# Reading the interface of a minibinder and an OmpR/PhoB-type domain

A tyrosine projects from a helix of the target, offering a broad ring and a hydroxyl group amid positively charged neighbours. The target is an OmpR/PhoB-type domain-containing protein from a candidate division Zixibacteria bacterium, and its partner is an 87-residue minibinder. All structures and binding changes here come from computation, with nothing measured at the bench.

Target sequence: MNKSRNNHGIDTRFNPAIIELDGGYEKERYLVKIDGFPVRLTGKSFKYLAKLAFSRLINREGWVYKDDIEAGFNQARYLYRLKQELKASGVPCSIFENNRLGYYRLSMEPSKIRVNLDNFKNHYDFELREIADKLALRMVS

Starting binder: GEAEEAARPFLRRLRELLAELREVRARQAALLRRMARHRREGAPAEVREEDRRELHELDGQVDWIELAIYEAIDEYEEEMARIARGQ

Structure prediction before any mutation:
């Protein structure tokens, strides 16, 4: 049986201690740190990851319907692109899951997700600034 | 040959996904016709809401199938590249 490559390799299993959505901007890319290792995403991919992370942080189960990530018809394409950008940066595991009904969530526990609110508050995209505002409000309450 | 044999499971998977996509899109087309009929007939809000819920579910299923197709194509291309490198 050939499944032992995946089991013994451990190279495809996503098991980080911390994911930090930093959002620092350089050369048209936004910084994410996975166990301290820098990963630089395009703006669209970073936004998709941020929307998934936000939902994972504020909802008990973390599921978000594709249209709530972005309006339109290309969500599968952009989620695939996010996956490919992570893979190209050396992140060899699946970071999110879906339920065959168009809902997605990050595979990890909320306690493993950190967001740099200062960078989000200064982001050019109002939806990311809104995420920062909502997360800050939650911390006060 | 080796390439043809290696490609066979990927092509089977892709055909299955395309068949599933075709089926779901046929259901969408039928649903859209039914929704148009309900609007002409003045169907109650309950019926129209049920139509919208079904459309929501079918749209989500299309999204999932499209992602699976992208991933299947990527897996196929990776396997063909591996064979070309002399595996």
């Amino acid at each position: 049986m050939n499944k032992s490559r995946n089991n013994h390799g451990i190279d495809t299993r996503f098991n980080p201690a911390i994911i930090e959505l930093d959002g620092g901007y350089e050369k048209e890319r936004y910084l994410v740190k996975i166990d301290g290792f820098p990963v630089r995403l395009t703006g669209k991919s970073f936004k998709y990851l941020a929307k998934l992370a936000f939902s994972r942080l504020i909802n008990r189960e973390g599921w978000v319907y594709k249209d709530d990530i972005e309006a339109g018809f290309n969500q599968a394409r952009y989620l695939y692109r996010l996956k490919q950008e992570l893979k190209a940066s050396g992140v060899p595991c699946s970071i999110f899951e879906n339920n065959r009904l168009g809902y997605y969530r990050l595979s990890m526990e909320p306690s493993k997700i950190r967001v740099n609110l200062d960078n989000f508050k200064n982001h050019y995209d109002f939806e990311l600034r809104e995420i920062a505002d909502k997360l800050a409000l939650r911390m006060v309450s | 040959g080796e390439a043809e044999e290696a490609a066979r499971p990927f092509l089977r998977r892709l055909r299955e996904l395309l068949a599933e996509l075709r089926e779901v899109r046929a259901r969408q087309a039928a649903l859209l016709r039914r929704m148009a009929r309900h609007r002409r007939e003045g169907a109650p809000a309950e019926v129209r809401e049920e139509d919208r819920r079904e459309l929501h579910e079918l749209d989500g299923q299309v999204d999932w199938i499209e992602l699976a197709i992208y991933e299947a194509i990527d897996e196929y291309e990776e396997e063909m590249a591996r064979i070309a490198r002399g595996q």

That tyrosine is target Y80. The binder's second helix runs past it, reaching from target Y65 and K66 at one end of the site to target K83 and K87 at the other. Each round makes replacements in the running best, initially the starting design.

## The face against target Y80

Round 1 makes the replacement Y70L. Predicted affinity for the target after this change: reduced. Binder Y70 lies against target A76, R77 and Y80, whereas the leucine variant cannot be placed reliably. Leucine is hydrophobic too, but it probably cannot reproduce the flat surface and reach of the ring.

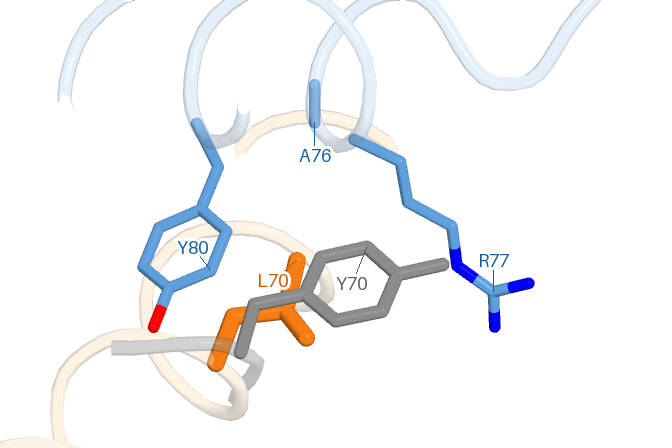
Y70L beside target A76, R77 and Y80, with the old side chain gray, the new one orange and target residues blue. The close-ups each come from a single predicted structure, whose polar contacts are dashed; some don't hold up in repeat predictions, and the text doesn't count them.

Round 2 pairs L67G with E71K. The variant is expected to bind the target worse. Binder L67 rests on target Y80 and Y104, and binder E71 forms a salt bridge with target K83; the variant has no dependable pose. Glycine removes packing and loosens helices, while lysine brings a like charge toward K83, so either could be responsible.

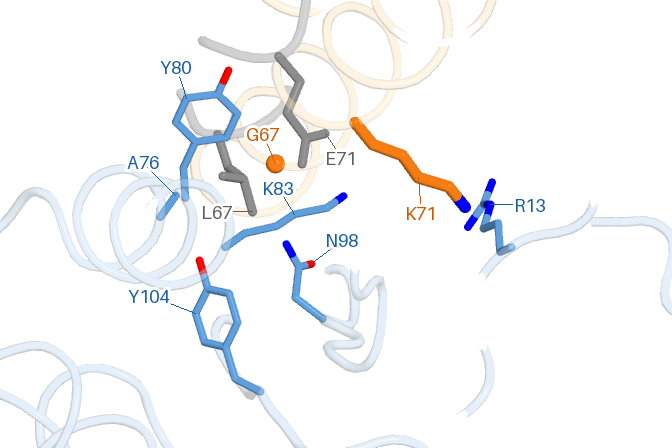
L67G and E71K, with target Y80, K83 and Y104 among the surrounding residues.

## The middle of the site, around target A76 and Y104

Round 3 tries D63T. Predicted affinity class: greatly improved, making this the running best. Binder D63 touches target K66, A76 and Y104, hydrogen bonding to the A76 backbone and to Y104. Threonine keeps only the packing against K66 and A76. Elsewhere, binder Q61 gains contact with target L101, and binder E20 loses its salt bridge to target R100.

Why might giving up hydrogen bonds help? A carboxylate is costly to pull out of water, and the bonds it makes may not repay that cost. A neutral side chain plausibly sits here more easily.

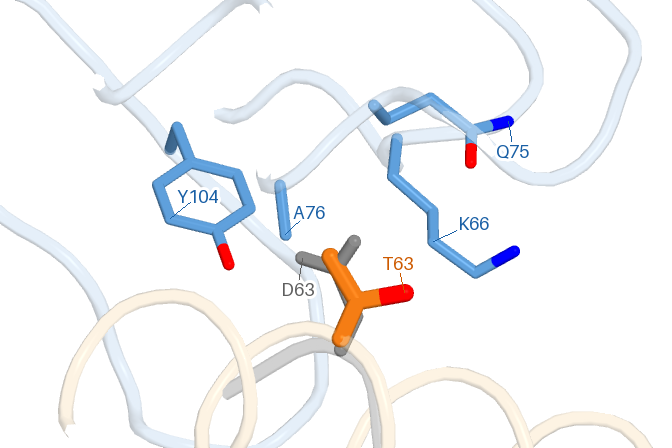
D63T among target K66, Q75, A76 and Y104.

Round 4 tries Y70D. The variant's modelled binding falls far below the running best. The binder's ring, which covers target A76, R77 and Y80, gives way to a short acid, and no convincing complex emerges. Aspartate might look like a partner for R77, but this result and the leucine result both suggest that the ring's packing is what counts.

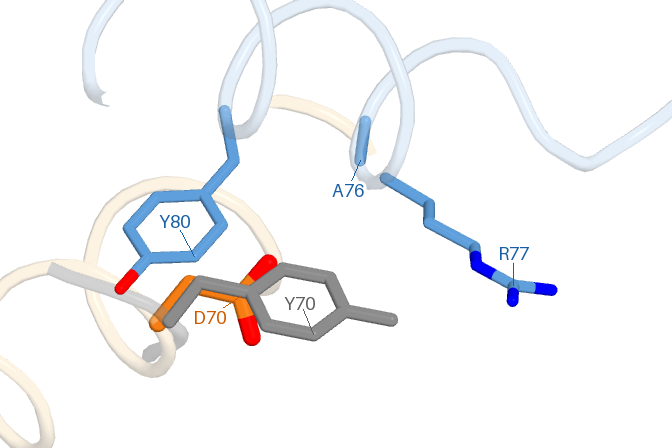
Y70D overlaid on the earlier pose, beside target A76, R77 and Y80.

Round 5 combines E66T and L67Y. Computed affinity after these replacements: reduced. Binder E66 only grazes target A76, and threonine makes fuller contact. Binder L67 now nestles among target L79, Y80 and Y104, while tyrosine keeps L79 and Y80 but loses Y104. The larger, stiffer side chain may fit this hollow poorly, although its effect cannot be separated from that of E66T.

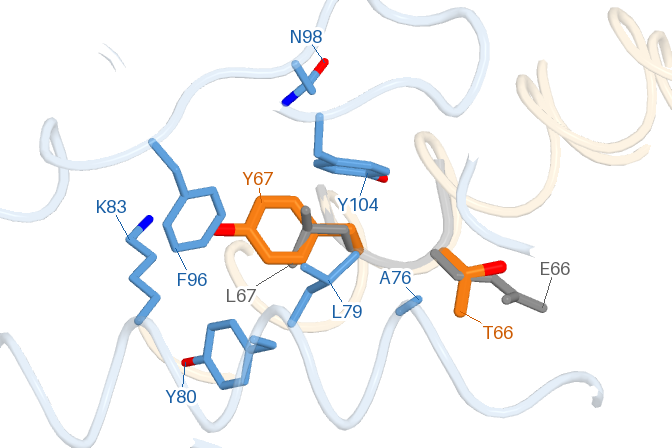
L67Y and E66T near target A76, L79, Y80 and Y104.

Round 6 tries T63N. The variant is predicted to bind about equally well, and threonine stays. Binder T63 leans on target K66 and A76; asparagine keeps K66 and trades A76 for packing and a hydrogen bond with target Y104. Asparagine resembles the original aspartate in shape yet performs like threonine, supporting the inference that shedding the charge matters more than the particular contacts.

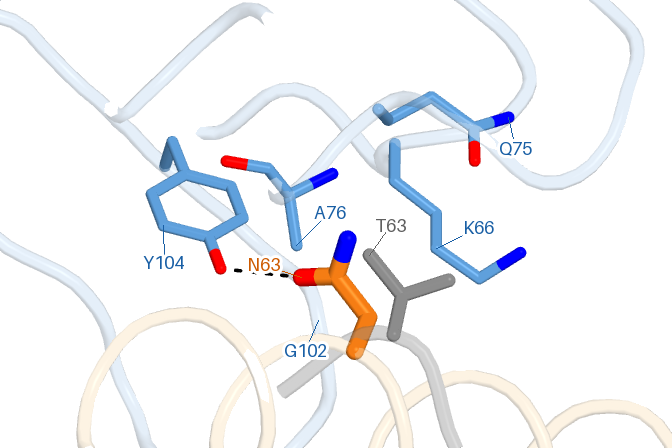
T63N among target K66, A76, G102 and Y104.

Round 7 combines H56F and L67D. Predicted affinity class: severely compromised. Binder H56 lies against target Y65 and shares a backbone hydrogen bond with it, while binder L67 sits among target L79, Y80 and Y104. The variant's placement is too uncertain to read new contacts. Burying an acid among hydrophobic groups is a likely penalty, though losing histidine's polar ring may contribute.

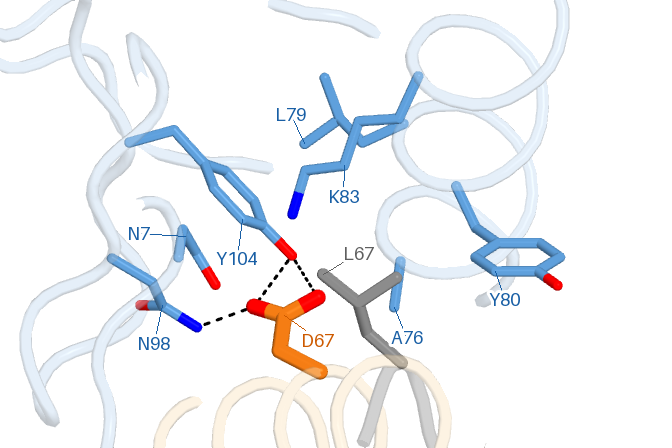
L67D facing target L79, Y80, K83 and Y104.

Round 8 pairs L67A with D74E. In the prediction, this variant greatly underperforms the running best. Binder D74 touches target Y80, hydrogen bonds to Y80 and Q84, and pairs with target K87. Glutamate keeps the charge but moves it outward, and alanine removes most of the leucine's packing surface. No reliable pose shows which matters more, but every variant lacking binder L67 so far has fared worse.

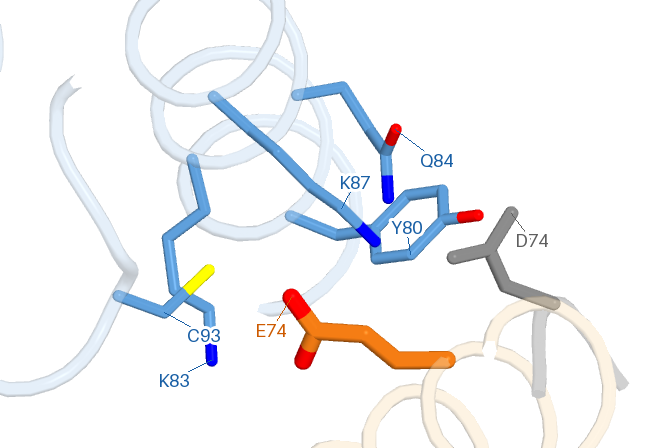
D74E beside target Y80, Q84 and K87.

## The loops carrying target Y65 and R100

Round 9 combines D59S and W64A. Predicted affinity after the pair: improved, and both are carried forward. Binder D59 forms a salt bridge with target K66 but also sits near the negative charge of target D67. Serine hydrogen bonds to K66, presumably without that repulsion.

Binder W64 hydrogen bonds to target N98 and rests on target R100; alanine retains only the R100 contact. Binder Q61 also loses touch with target L101. Smaller side chains may let the helix settle more comfortably, but the gain belongs to the pair.

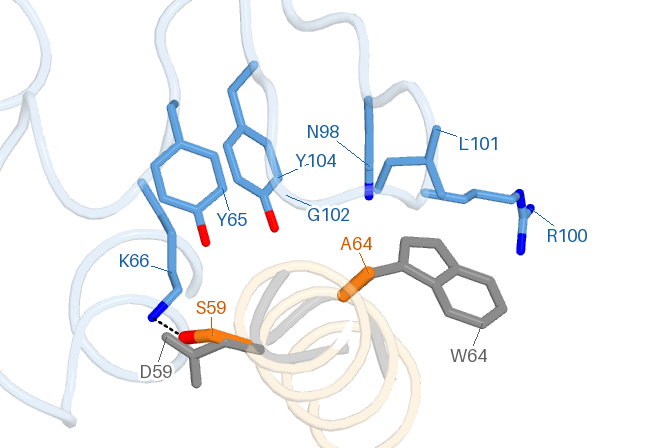
W64A and D59S near target Y65, K66, N98 and R100.

Round 10 pairs G60N with E66A. The variant is expected to bind far worse. Binder G60 uses its backbone to hydrogen bond with target Y65 and the backbone of target G102, whereas binder E66 merely brushes target F73 and A76. The variant finds no trustworthy pose. Crowding by the asparagine seems the likelier cause, although this round alone cannot establish it.

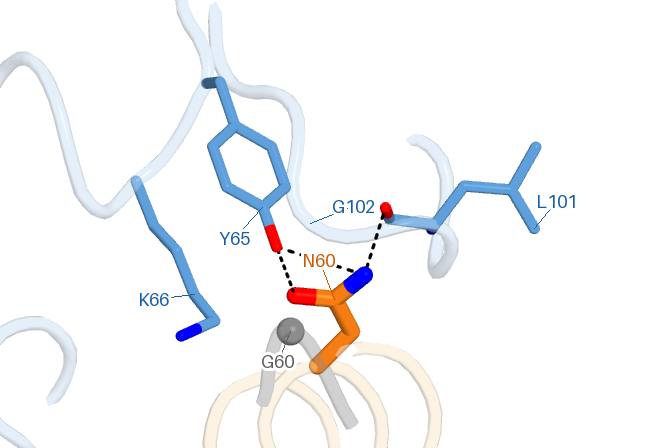
G60N beside target Y65, K66, L101 and G102.

## The patch around target Y80, K83 and K87

Round 11 combines Y70R and D74S. Computed affinity class: heavily compromised. Binder Y70 covers target A76, R77 and Y80, and binder D74 engages target Y80 and K87; the new contacts cannot be resolved. Arginine removes the ring and may repel R77, while serine removes an acid from a basic neighbourhood. The earlier results at position 70 make Y70R a reasonable suspect.

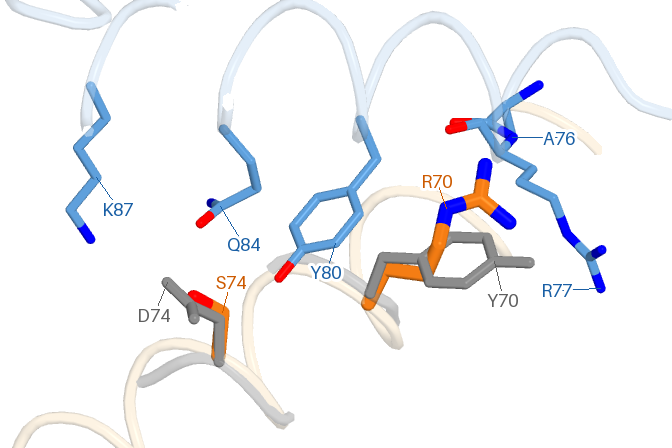
Y70R and D74S overlaid on the earlier pose, near target R77, Y80 and K87.

Round 12 pairs H56D with D74Q. The variant's predicted binding trails the running best by a wide margin. At binder position 56, aspartate keeps the backbone hydrogen bond to target Y65 but loses histidine's packing on that residue and its hydrogen bond to target Y103. At position 74, glutamine preserves the contacts with target Y80 but gives up the salt bridge to target K87. Either end of the interface could account for the drop.

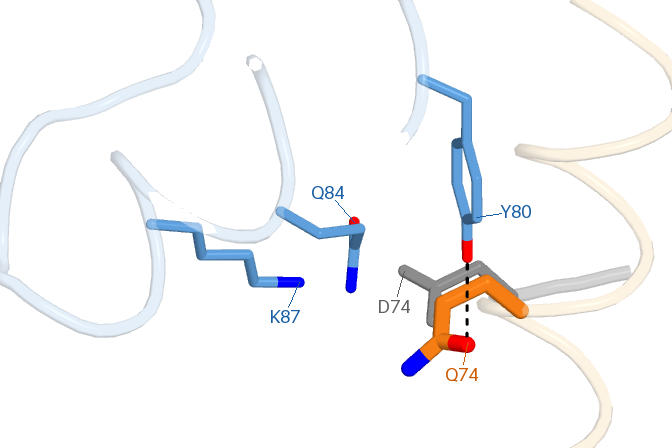
D74Q next to target Y80, Q84 and K87.

Round 13 combines E71D and D74G. Modelled affinity after these replacements: improved, giving a new running best. The shorter acid at binder position 71 still pairs with target K83. Glycine at 74 hardly reaches target Y80, abandoning the hydrogen bond there and the salt bridge to target K87.

The contacts do not explain the gain. They do show that D74 is dispensable in this setting, which shifts suspicion in rounds 8, 11 and 12 toward the accompanying replacements.

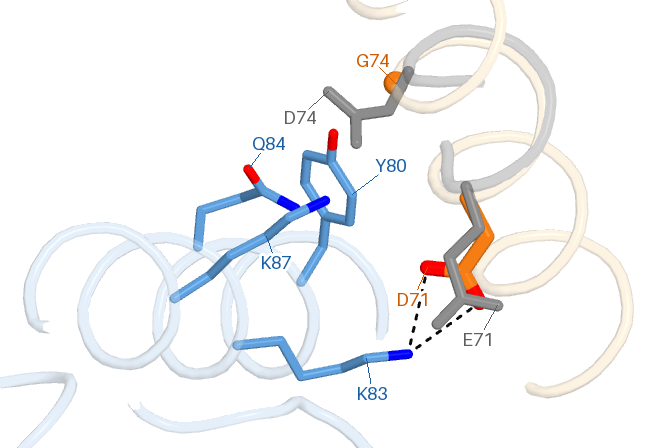
E71D and D74G beside target Y80, K83, Q84 and K87.

## The binder's first helix and the flanks of the second

Round 14 tries A30V. The variant is predicted to bind about as well, and it is not kept. Position 30 lies in the binder's first helix, where neither alanine nor valine makes lasting contact with the target, so the extra bulk apparently has nothing to engage.

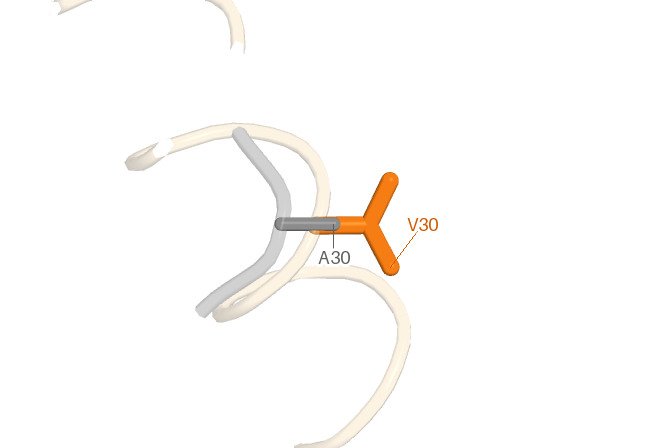
A30V, with no target residue close enough to be drawn.

Round 15 tries A6V. Predicted affinity class: essentially unaltered, and alanine stays. This position is also in the binder's first helix, without a regular target partner before or after. Valine generally suits helices less well than alanine, but no clear penalty appears here.

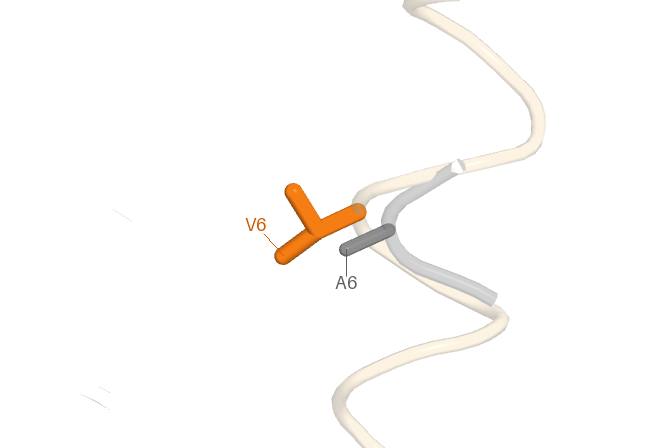
A6V, with no target residue within drawing range.

Round 16 pairs E57D with M80I. The variant's computed binding parallels the running best, which is retained. Both positions belong to the binder's second helix, and neither original residue holds a persistent target contact. Aspartate just skims target L101 and isoleucine remains unengaged, consistent with conservative changes outside the main binding face.

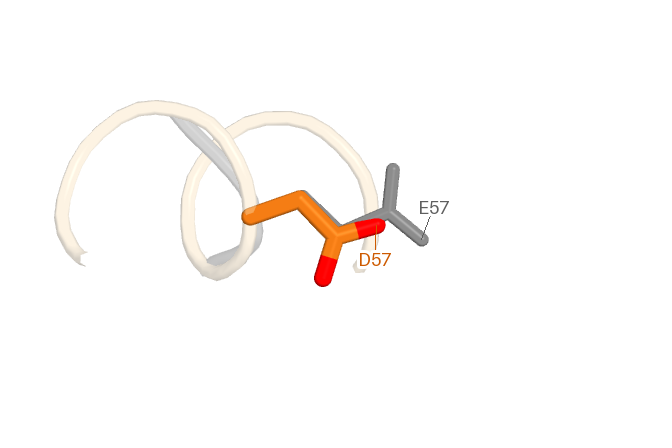
E57D, with no target residue near enough to appear.

Round 17 combines I73T and E78D. Predicted affinity after the pair: sharply reduced. Binder E78 forms a salt bridge with target K87, which the shorter aspartate fails to keep. The binder shifts on the target, and its H56 loses the hydrogen bond to target Y103.

With binder D74 already gone, glutamate's reach may be needed to secure this end of the helix. Position 73 has no stable target contact in either form, but threonine could disturb the binder's own structure, so the cause remains open.

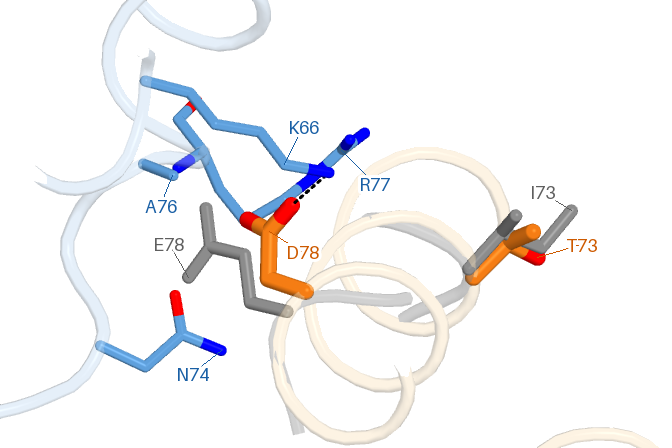
E78D and I73T with the old binder overlaid on the new pose, showing target K66, N74, A76 and R77.

## From target R77 to G102

Round 18 pairs E66R with Y70W. The variant is expected to bind much worse. Binder E66 lightly touches target F73 and A76, and binder Y70 spans target A76, R77 and Y80; the variant has no well-defined placement. Tryptophan may be too bulky despite being aromatic, or arginine may be unwelcome near an already positive surface.

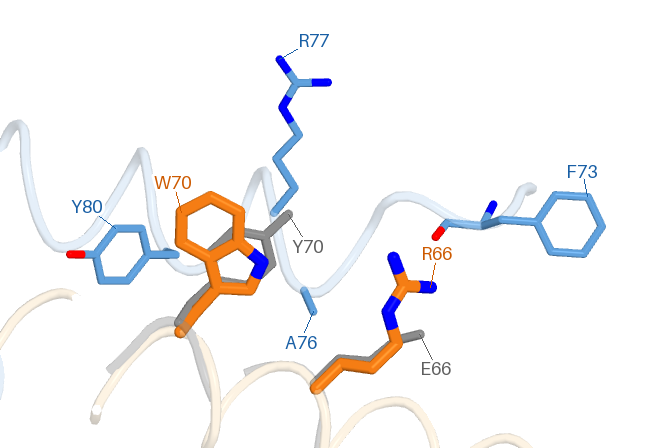
Y70W and E66R overlaid on the earlier pose, near target F73, A76, R77 and Y80.

Round 19 tries G60N alone. Predicted affinity class: severely compromised. Binder G60 makes backbone hydrogen bonds with target Y65 and G102, and with asparagine no credible complex is found. This replacement is therefore enough to cause a loss like that in round 10. Glycine probably permits a close approach that the added side chain obstructs.

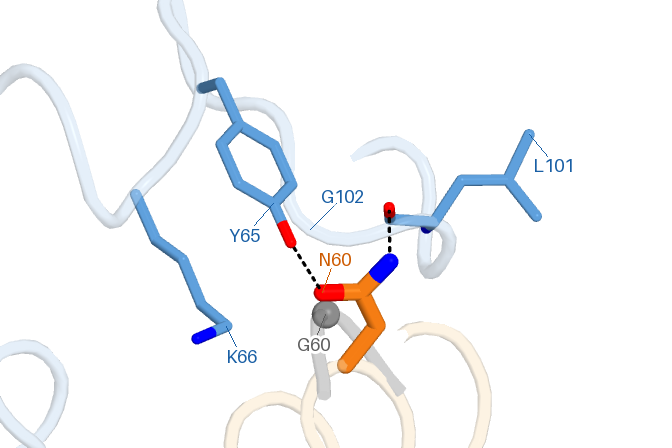
G60N among target Y65, K66, L101 and G102.

## The whole interface

The overall best is the round 13 design, carrying D59S, D63T, W64A, E71D and D74G. It is predicted to bind far better than the start, and its interface is modelled with confidence.

Final binder: GEAEEAARPFLRRLRELLAELREVRARQAALLRRMARHRREGAPAEVREEDRRELHELSGQVTAIELAIYDAIGEYEEEMARIARGQ

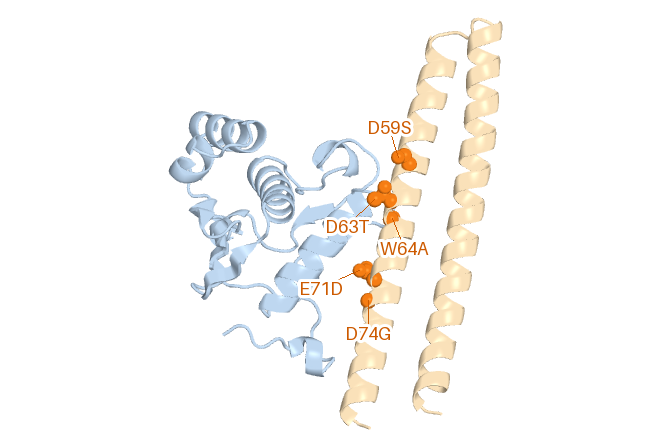
The final complex, with the target pale blue, the binder pale orange and side chains that differ from the start as orange spheres.

The predictions favor a binder helix with tyrosine at 70, covering target A76, R77 and Y80, and glycine at 60, close against target Y65 and G102. At 63 they prefer a small neutral residue, threonine or asparagine, to aspartate. Evidence from paired replacements also supports binder L67 against target L79, Y80 and Y104, binder H56 against target Y65 and Y103, and binder E78 reaching target K87. Binder S59 and A64 are favored together, as are G74 and D71, whose acid meets target K83.

The predictions argue against adding bulk at binder position 60 or exchanging the tyrosine at 70. More tentatively, they discourage acids at 56 and 67, a shorter acid at 78, and new positive charges facing the target's lysines and arginines.